Researcher: The target is the Streptomyces killer toxin-like beta/gamma crystallin domain-containing protein.

Target sequence: MNRSLKRVLVTAAATGALTAALPLSTAMAINQTGCGDRTDLVKITYNNGSSSVCFANAGAVNVSYSGVIRVTSGNNRLRFVSNGQTYSMEKWASKRIIDGTPHTITRLRIL

Starting binder sequence: QFDFSFSEERVKRMLKYLFKDSELDELRRNGDSSRLRSKAESMFSQIKKENGISDSVEDDVVVDIFVGYALHLLASQ

Modeller: All structures and binding effects here are computed rather than measured, so they may be mistaken.

Researcher: How does Y69M change the binder's predicted affinity for the target?

Modeller: It probably lowers it sharply. Binder Y69, in helix 4, rests against target W92, whereas the methionine variant has no reliable bound pose. A flexible thioether may replace that ring contact poorly. The starting design remains the parent.

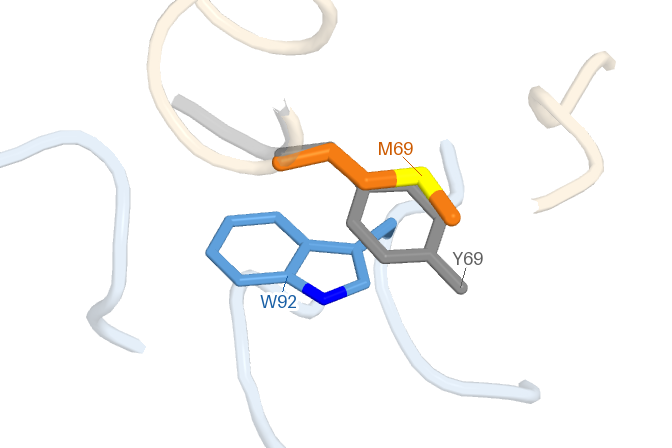
Y69M beside target W92, with the old side chain gray, the new one orange and the target blue. Each close-up shows one of several predicted models, with close polar atoms joined by dashes; only those that persist from model to model count as bonds in the text.

Researcher: With E58D/Y69F, would the binder be expected to hold on more firmly?

Modeller: No, far less firmly in the prediction. The parent's loop residue E58 forms salt bridges with target R70 and R96, but this variant cannot be placed with confidence. Either the shorter acid or the missing tyrosine hydroxyl could be responsible.

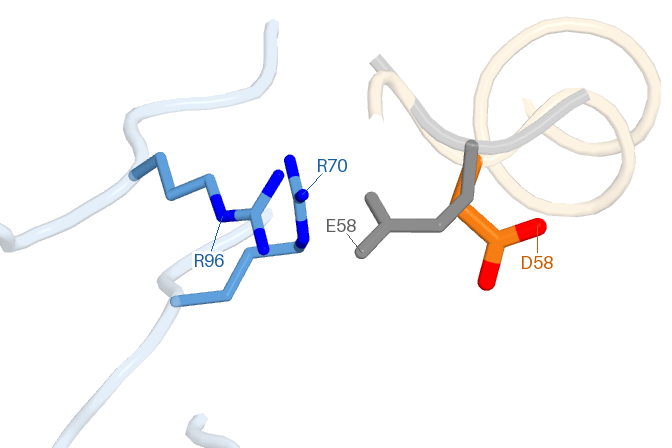
E58D near target R70 and R96, with the variant laid onto the parent's pose.

Researcher: Does I65T/Y69R strengthen predicted binding?

Modeller: Yes, modelled binding strengthens greatly, and this becomes the parent. In helix 4, I65 touches target T72, W92 and S94, while the smaller T65 keeps only W92. R69 lies against W92 as the tyrosine does. Arginine's positive charge may suit the tryptophan ring, but neither mutation can be credited alone.

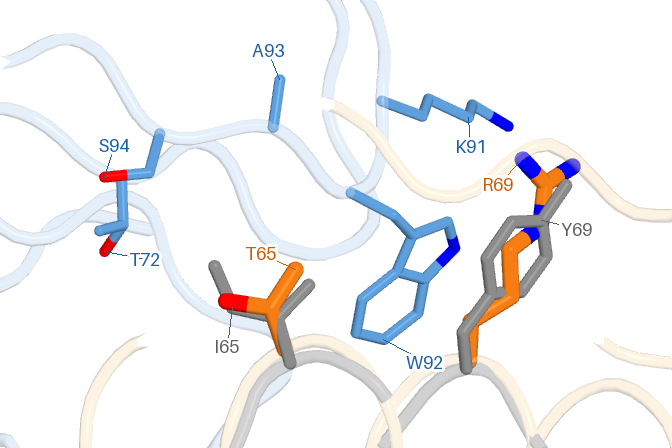
I65T/Y69R with target T72, K91, W92, A93 and S94.

Researcher: What is the expected affinity change for F2W/E58S?

Modeller: A large predicted decrease. In the binder's N-terminal loop, tryptophan keeps phenylalanine's contact with target R96. Serine at 58 loses the salt bridges to R70 and R96, and binder S56 loses its backbone hydrogen bond to R96. Removing charge beside those arginines is a plausible cause.

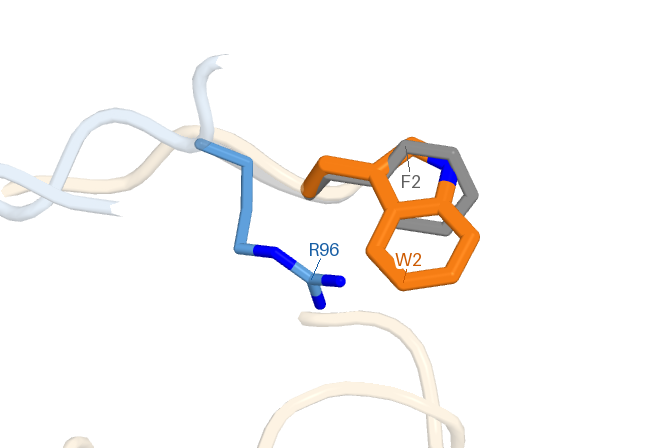
F2W beside target R96.

Researcher: Is predicted binding lost or gained with F2H/F6Y?

Modeller: It is predicted to decline. H2 keeps the contact with target R96 and adds I98, while Y6, in the same loop, retains F6's backbone hydrogen bond to target W92. These contacts don't explain the decline.

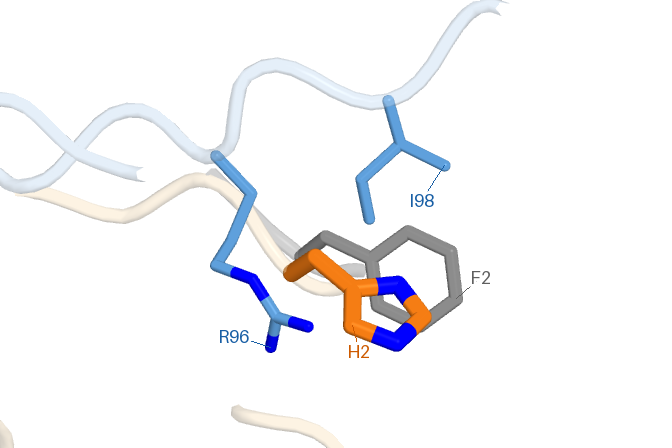
F2H with target R96 and I98.

Researcher: How does F4Y/E58D change modelled affinity?

Modeller: It probably lowers it a great deal. The parent's loop residue F4 lies against target S94, and their backbones hydrogen-bond. No dependable complex emerges for the variant. E58D again accompanies a loss, perhaps because aspartate reaches the arginines poorly, though the added hydroxyl at 4 may also matter.

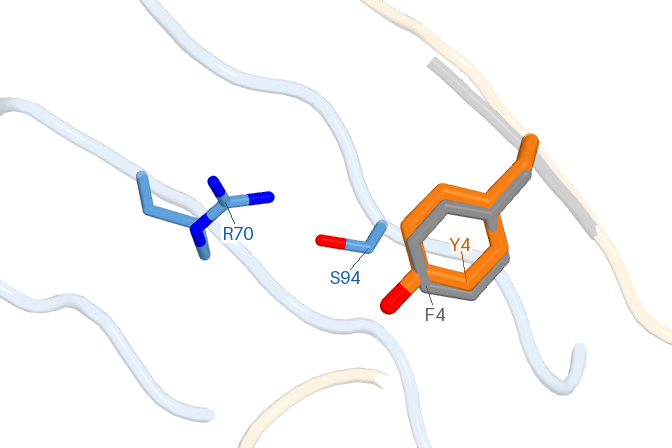
F4Y with target R70 and S94.

Researcher: Would H72K give a firmer predicted hold?

Modeller: No, the computed hold is far weaker. In the parent, H72 of helix 4 touches target W92 and hydrogen-bonds to N75. With lysine, the binder's placement is uncertain. The compact ring may offer a combination of packing and hydrogen bonding that a flexible, charged chain cannot.

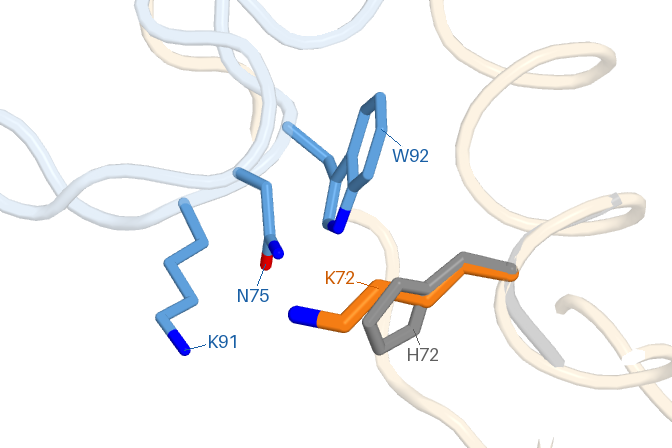
H72K near target N75, K91 and W92, with the variant laid onto the parent's pose.

Researcher: Does F2D/S5Q strengthen modelled binding?

Modeller: Yes, binding is predicted to strengthen, and both mutations join the parent. D2 keeps the contact with target R96 and adds a salt bridge to it. Q5 still touches target E90 and A93, but exchanges serine's hydrogen bond to E90 for one to the K91 backbone. Charge pairing, glutamine's longer reach, or both may help.

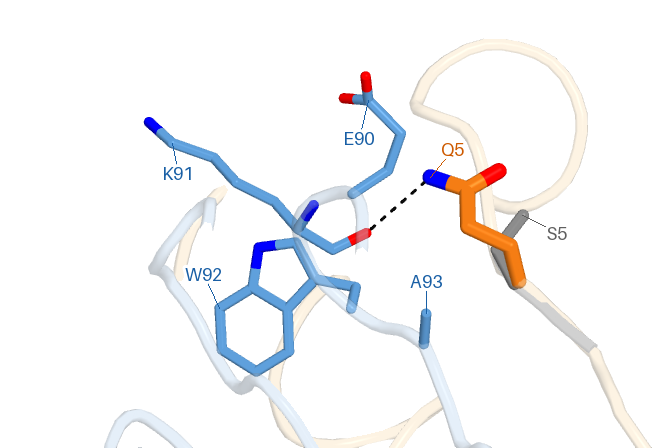
S5Q with target E90, K91, W92 and A93.

Researcher: What affinity change is expected for D2N/R69Y?

Modeller: A large computed decrease. Neutral N2 touches target R96 without the salt bridge, and Y69 replaces arginine against W92. The binder shifts, its G68 backbone gaining a hydrogen bond to target T39 while Q5 loses its packing against target E90. Either lost charge could contribute.

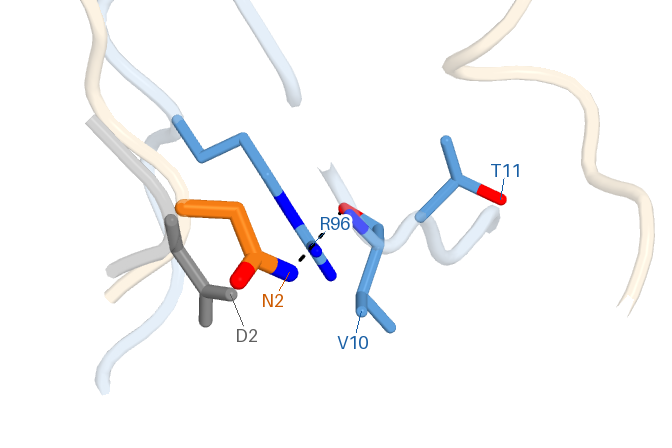
D2N with target V10, T11 and R96, the parent laid onto the new pose.

Researcher: Is modelled binding lost or gained with D2Y/D3Y?

Modeller: It is expected to decline steeply. The loop's salt bridges, from D2 to target R96 and D3 to target K95, disappear. Y2 instead touches I98 and bonds backbone to backbone with R96. Y3 touches M89, A93 and K95, and hydrogen-bonds to the backbone of E90 rather than R96. The added packing apparently cannot replace the charge pairing.

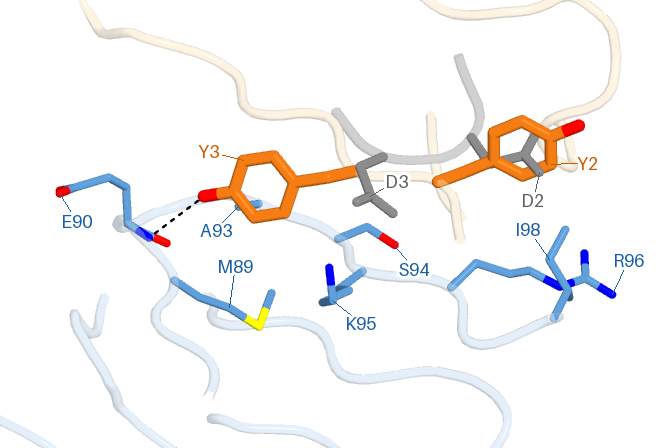
D2Y/D3Y with target M89, E90, A93, S94, K95, R96 and I98.

Researcher: How does F4I/G68I change predicted affinity?

Modeller: It probably lowers it sharply, and no trustworthy pose results. Branched isoleucine may disturb F4's backbone pairing with target S94. Binder G68, in helix 4, only grazes target T39 and W92, and a bulky replacement might crowd them.

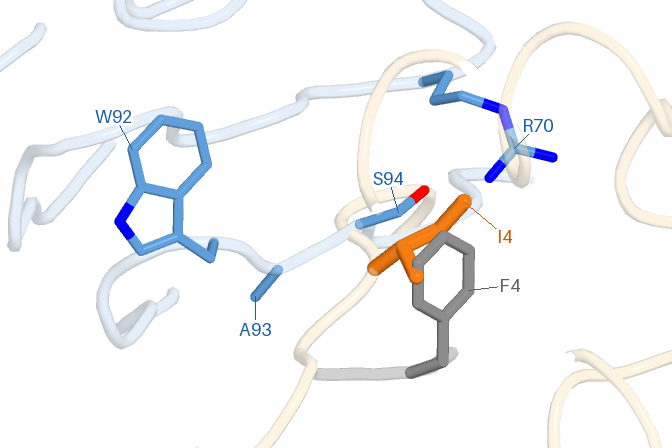
F4I near target R70, W92, A93 and S94, with the variant laid onto the parent's pose.

Researcher: With L73I, would the modelled binder hold on more firmly?

Modeller: No, it is predicted to hold about as firmly as before. Neither side chain at this helix 4 position makes lasting contact with the target, which fits a neutral swap. The parent keeps L73.

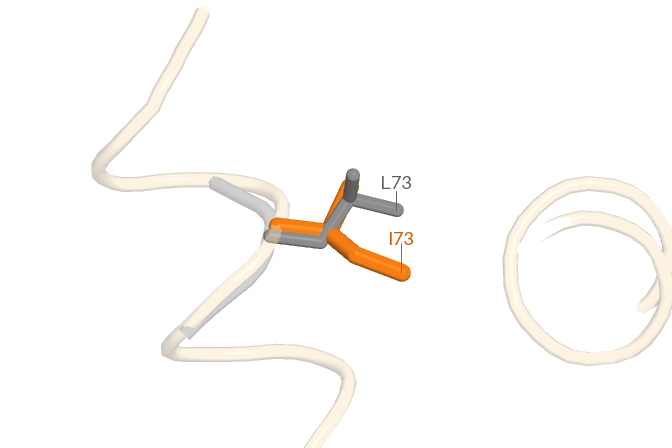
L73I, the parent laid onto the new pose, with no target residue close enough to draw.

Researcher: Does F4D/F6Y strengthen computed binding?

Modeller: No, predicted binding gets much weaker. The parent's F4 and F6 pair their backbones with target S94 and W92, while the variant's position is unresolved. Losing the ring at 4 may unsettle that pairing, although F6Y also appears in an earlier losing variant.

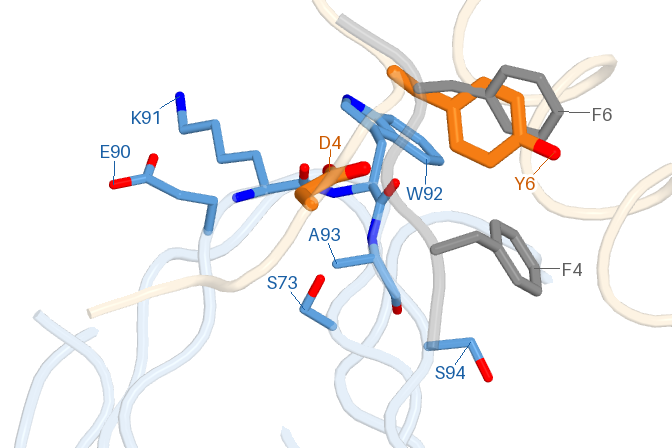
F4D/F6Y near target S73, E90, K91, W92, A93 and S94, with the variant laid onto the parent's pose.

Researcher: What is the expected affinity change for D2I/D3P?

Modeller: A large predicted decrease, with no reliable bound arrangement. The acids that pair with target R96 and K95 are gone, and proline may also bend the loop away from the target's strand.

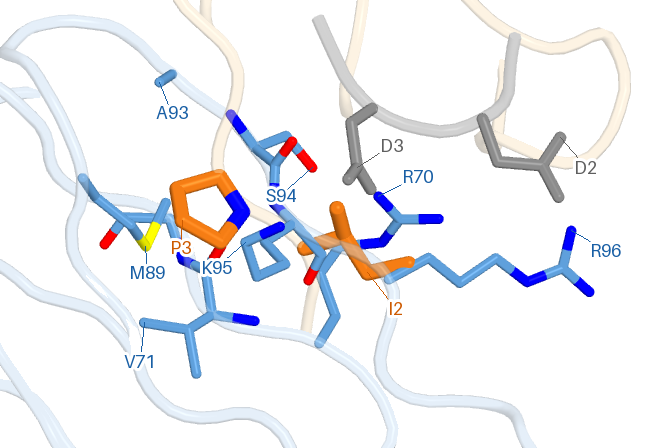
D2I/D3P near target R70, V71, T72, M89, A93, S94, K95 and R96, with the variant laid onto the parent's pose.

Researcher: Is predicted binding lost or gained with E58Y/V61A?

Modeller: It declines greatly in the model. Tyrosine gives up E58's salt bridge to target R70 and finds no stable contact. In helix 4, A61 still touches R70, as valine does. The binder shifts and its D59 pairs with R70, apparently without making up for the lost acid or the smaller side chain.

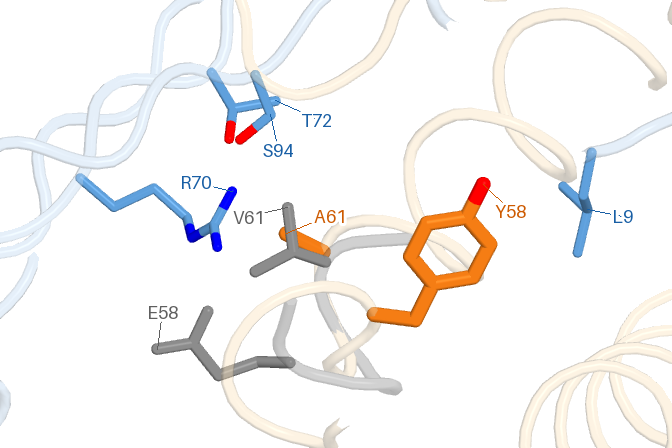
E58Y/V61A with target L9, R70, T72 and S94, the parent laid onto the new pose.

Researcher: How does V61D/D64Q change computed affinity?

Modeller: It probably lowers it a great deal. In the parent's helix 4, V61 rests on target R70 and D64 on target T39, but the variant cannot be positioned reliably. Position 61 may need nonpolar packing even beside an arginine, though D64Q could share the blame.

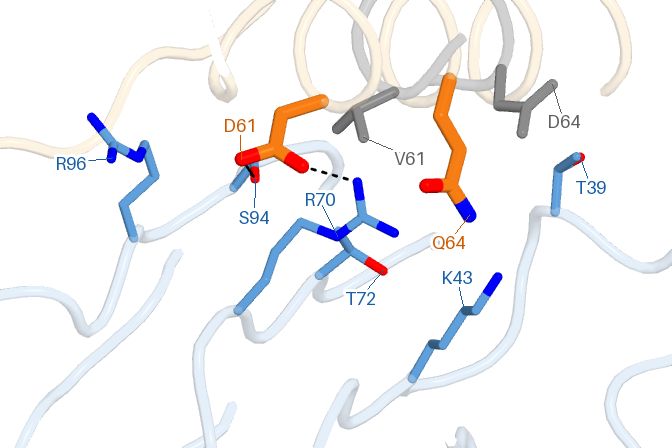
V61D/D64Q with target T39, K43, R70, T72, S94 and R96.

Researcher: Would F44I give a firmer predicted hold?

Modeller: Yes, the modelled hold is firmer, and the mutation is kept. Position 44, in helix 3, has no persistent target contact before or after, so contacts don't explain the gain. An effect on the binder's own packing is possible.

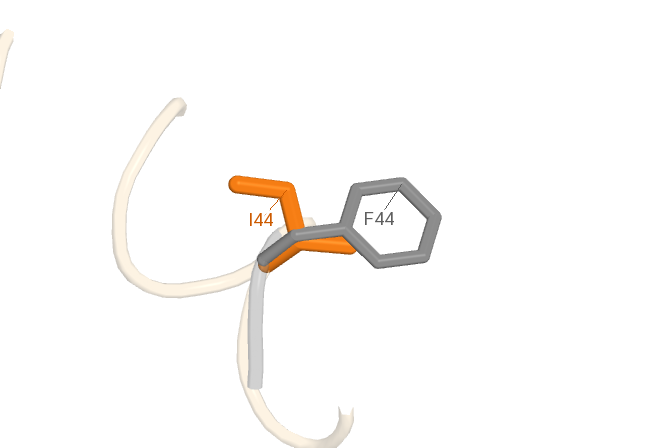
F44I, the parent laid onto the new pose, with no target residue close enough to draw.

Researcher: Which design comes out best overall?

Modeller: The one carrying F2D/S5Q/F44I/I65T/Y69R, predicted to bind far better than the start, with a confidently modelled interface.

Final sequence: QDDFQFSEERVKRMLKYLFKDSELDELRRNGDSSRLRSKAESMISQIKKENGISDSVEDDVVVDTFVGRALHLLASQ

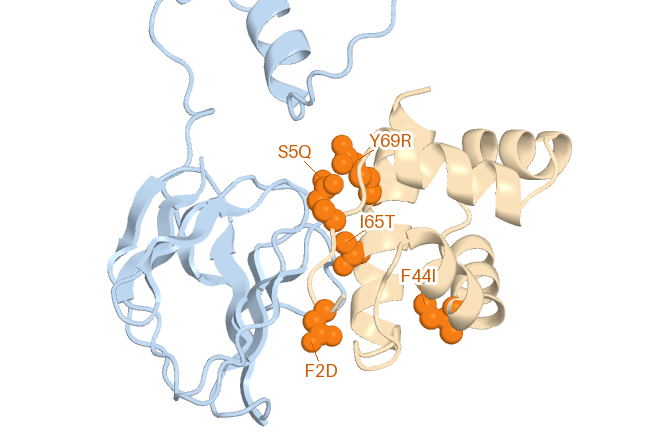
The final complex, target pale blue and binder pale orange, with side chains that differ from the start as orange spheres.

Researcher: What does this target want from a binder?

Modeller: The predictions favor an acidic N-terminal loop beside target K95 and R96. Binder D3 forms a salt bridge with K95, and D2 touches R96, although its salt bridge is absent from the final model. They also favor phenylalanines at 4 and 6, whose backbones pair with target S94 and W92, and glutamine at 5, reaching the K91 backbone.

Elsewhere, the favored binder meets target R70 with a long acid, E58, and a small hydrophobic residue, V61, while D64 rests on target T39. Around target W92 it places a small polar T65, a positive R69 and the ring of H72. Away from the interface, isoleucine is preferred at 44.

The predictions disfavor lysine at 72 and, in the starting design, methionine at 69. Variants that remove the loop acids, shorten E58, replace F4, F6 or V61, or enlarge G68 also fare worse, but those mutations come in pairs, so their individual costs remain uncertain.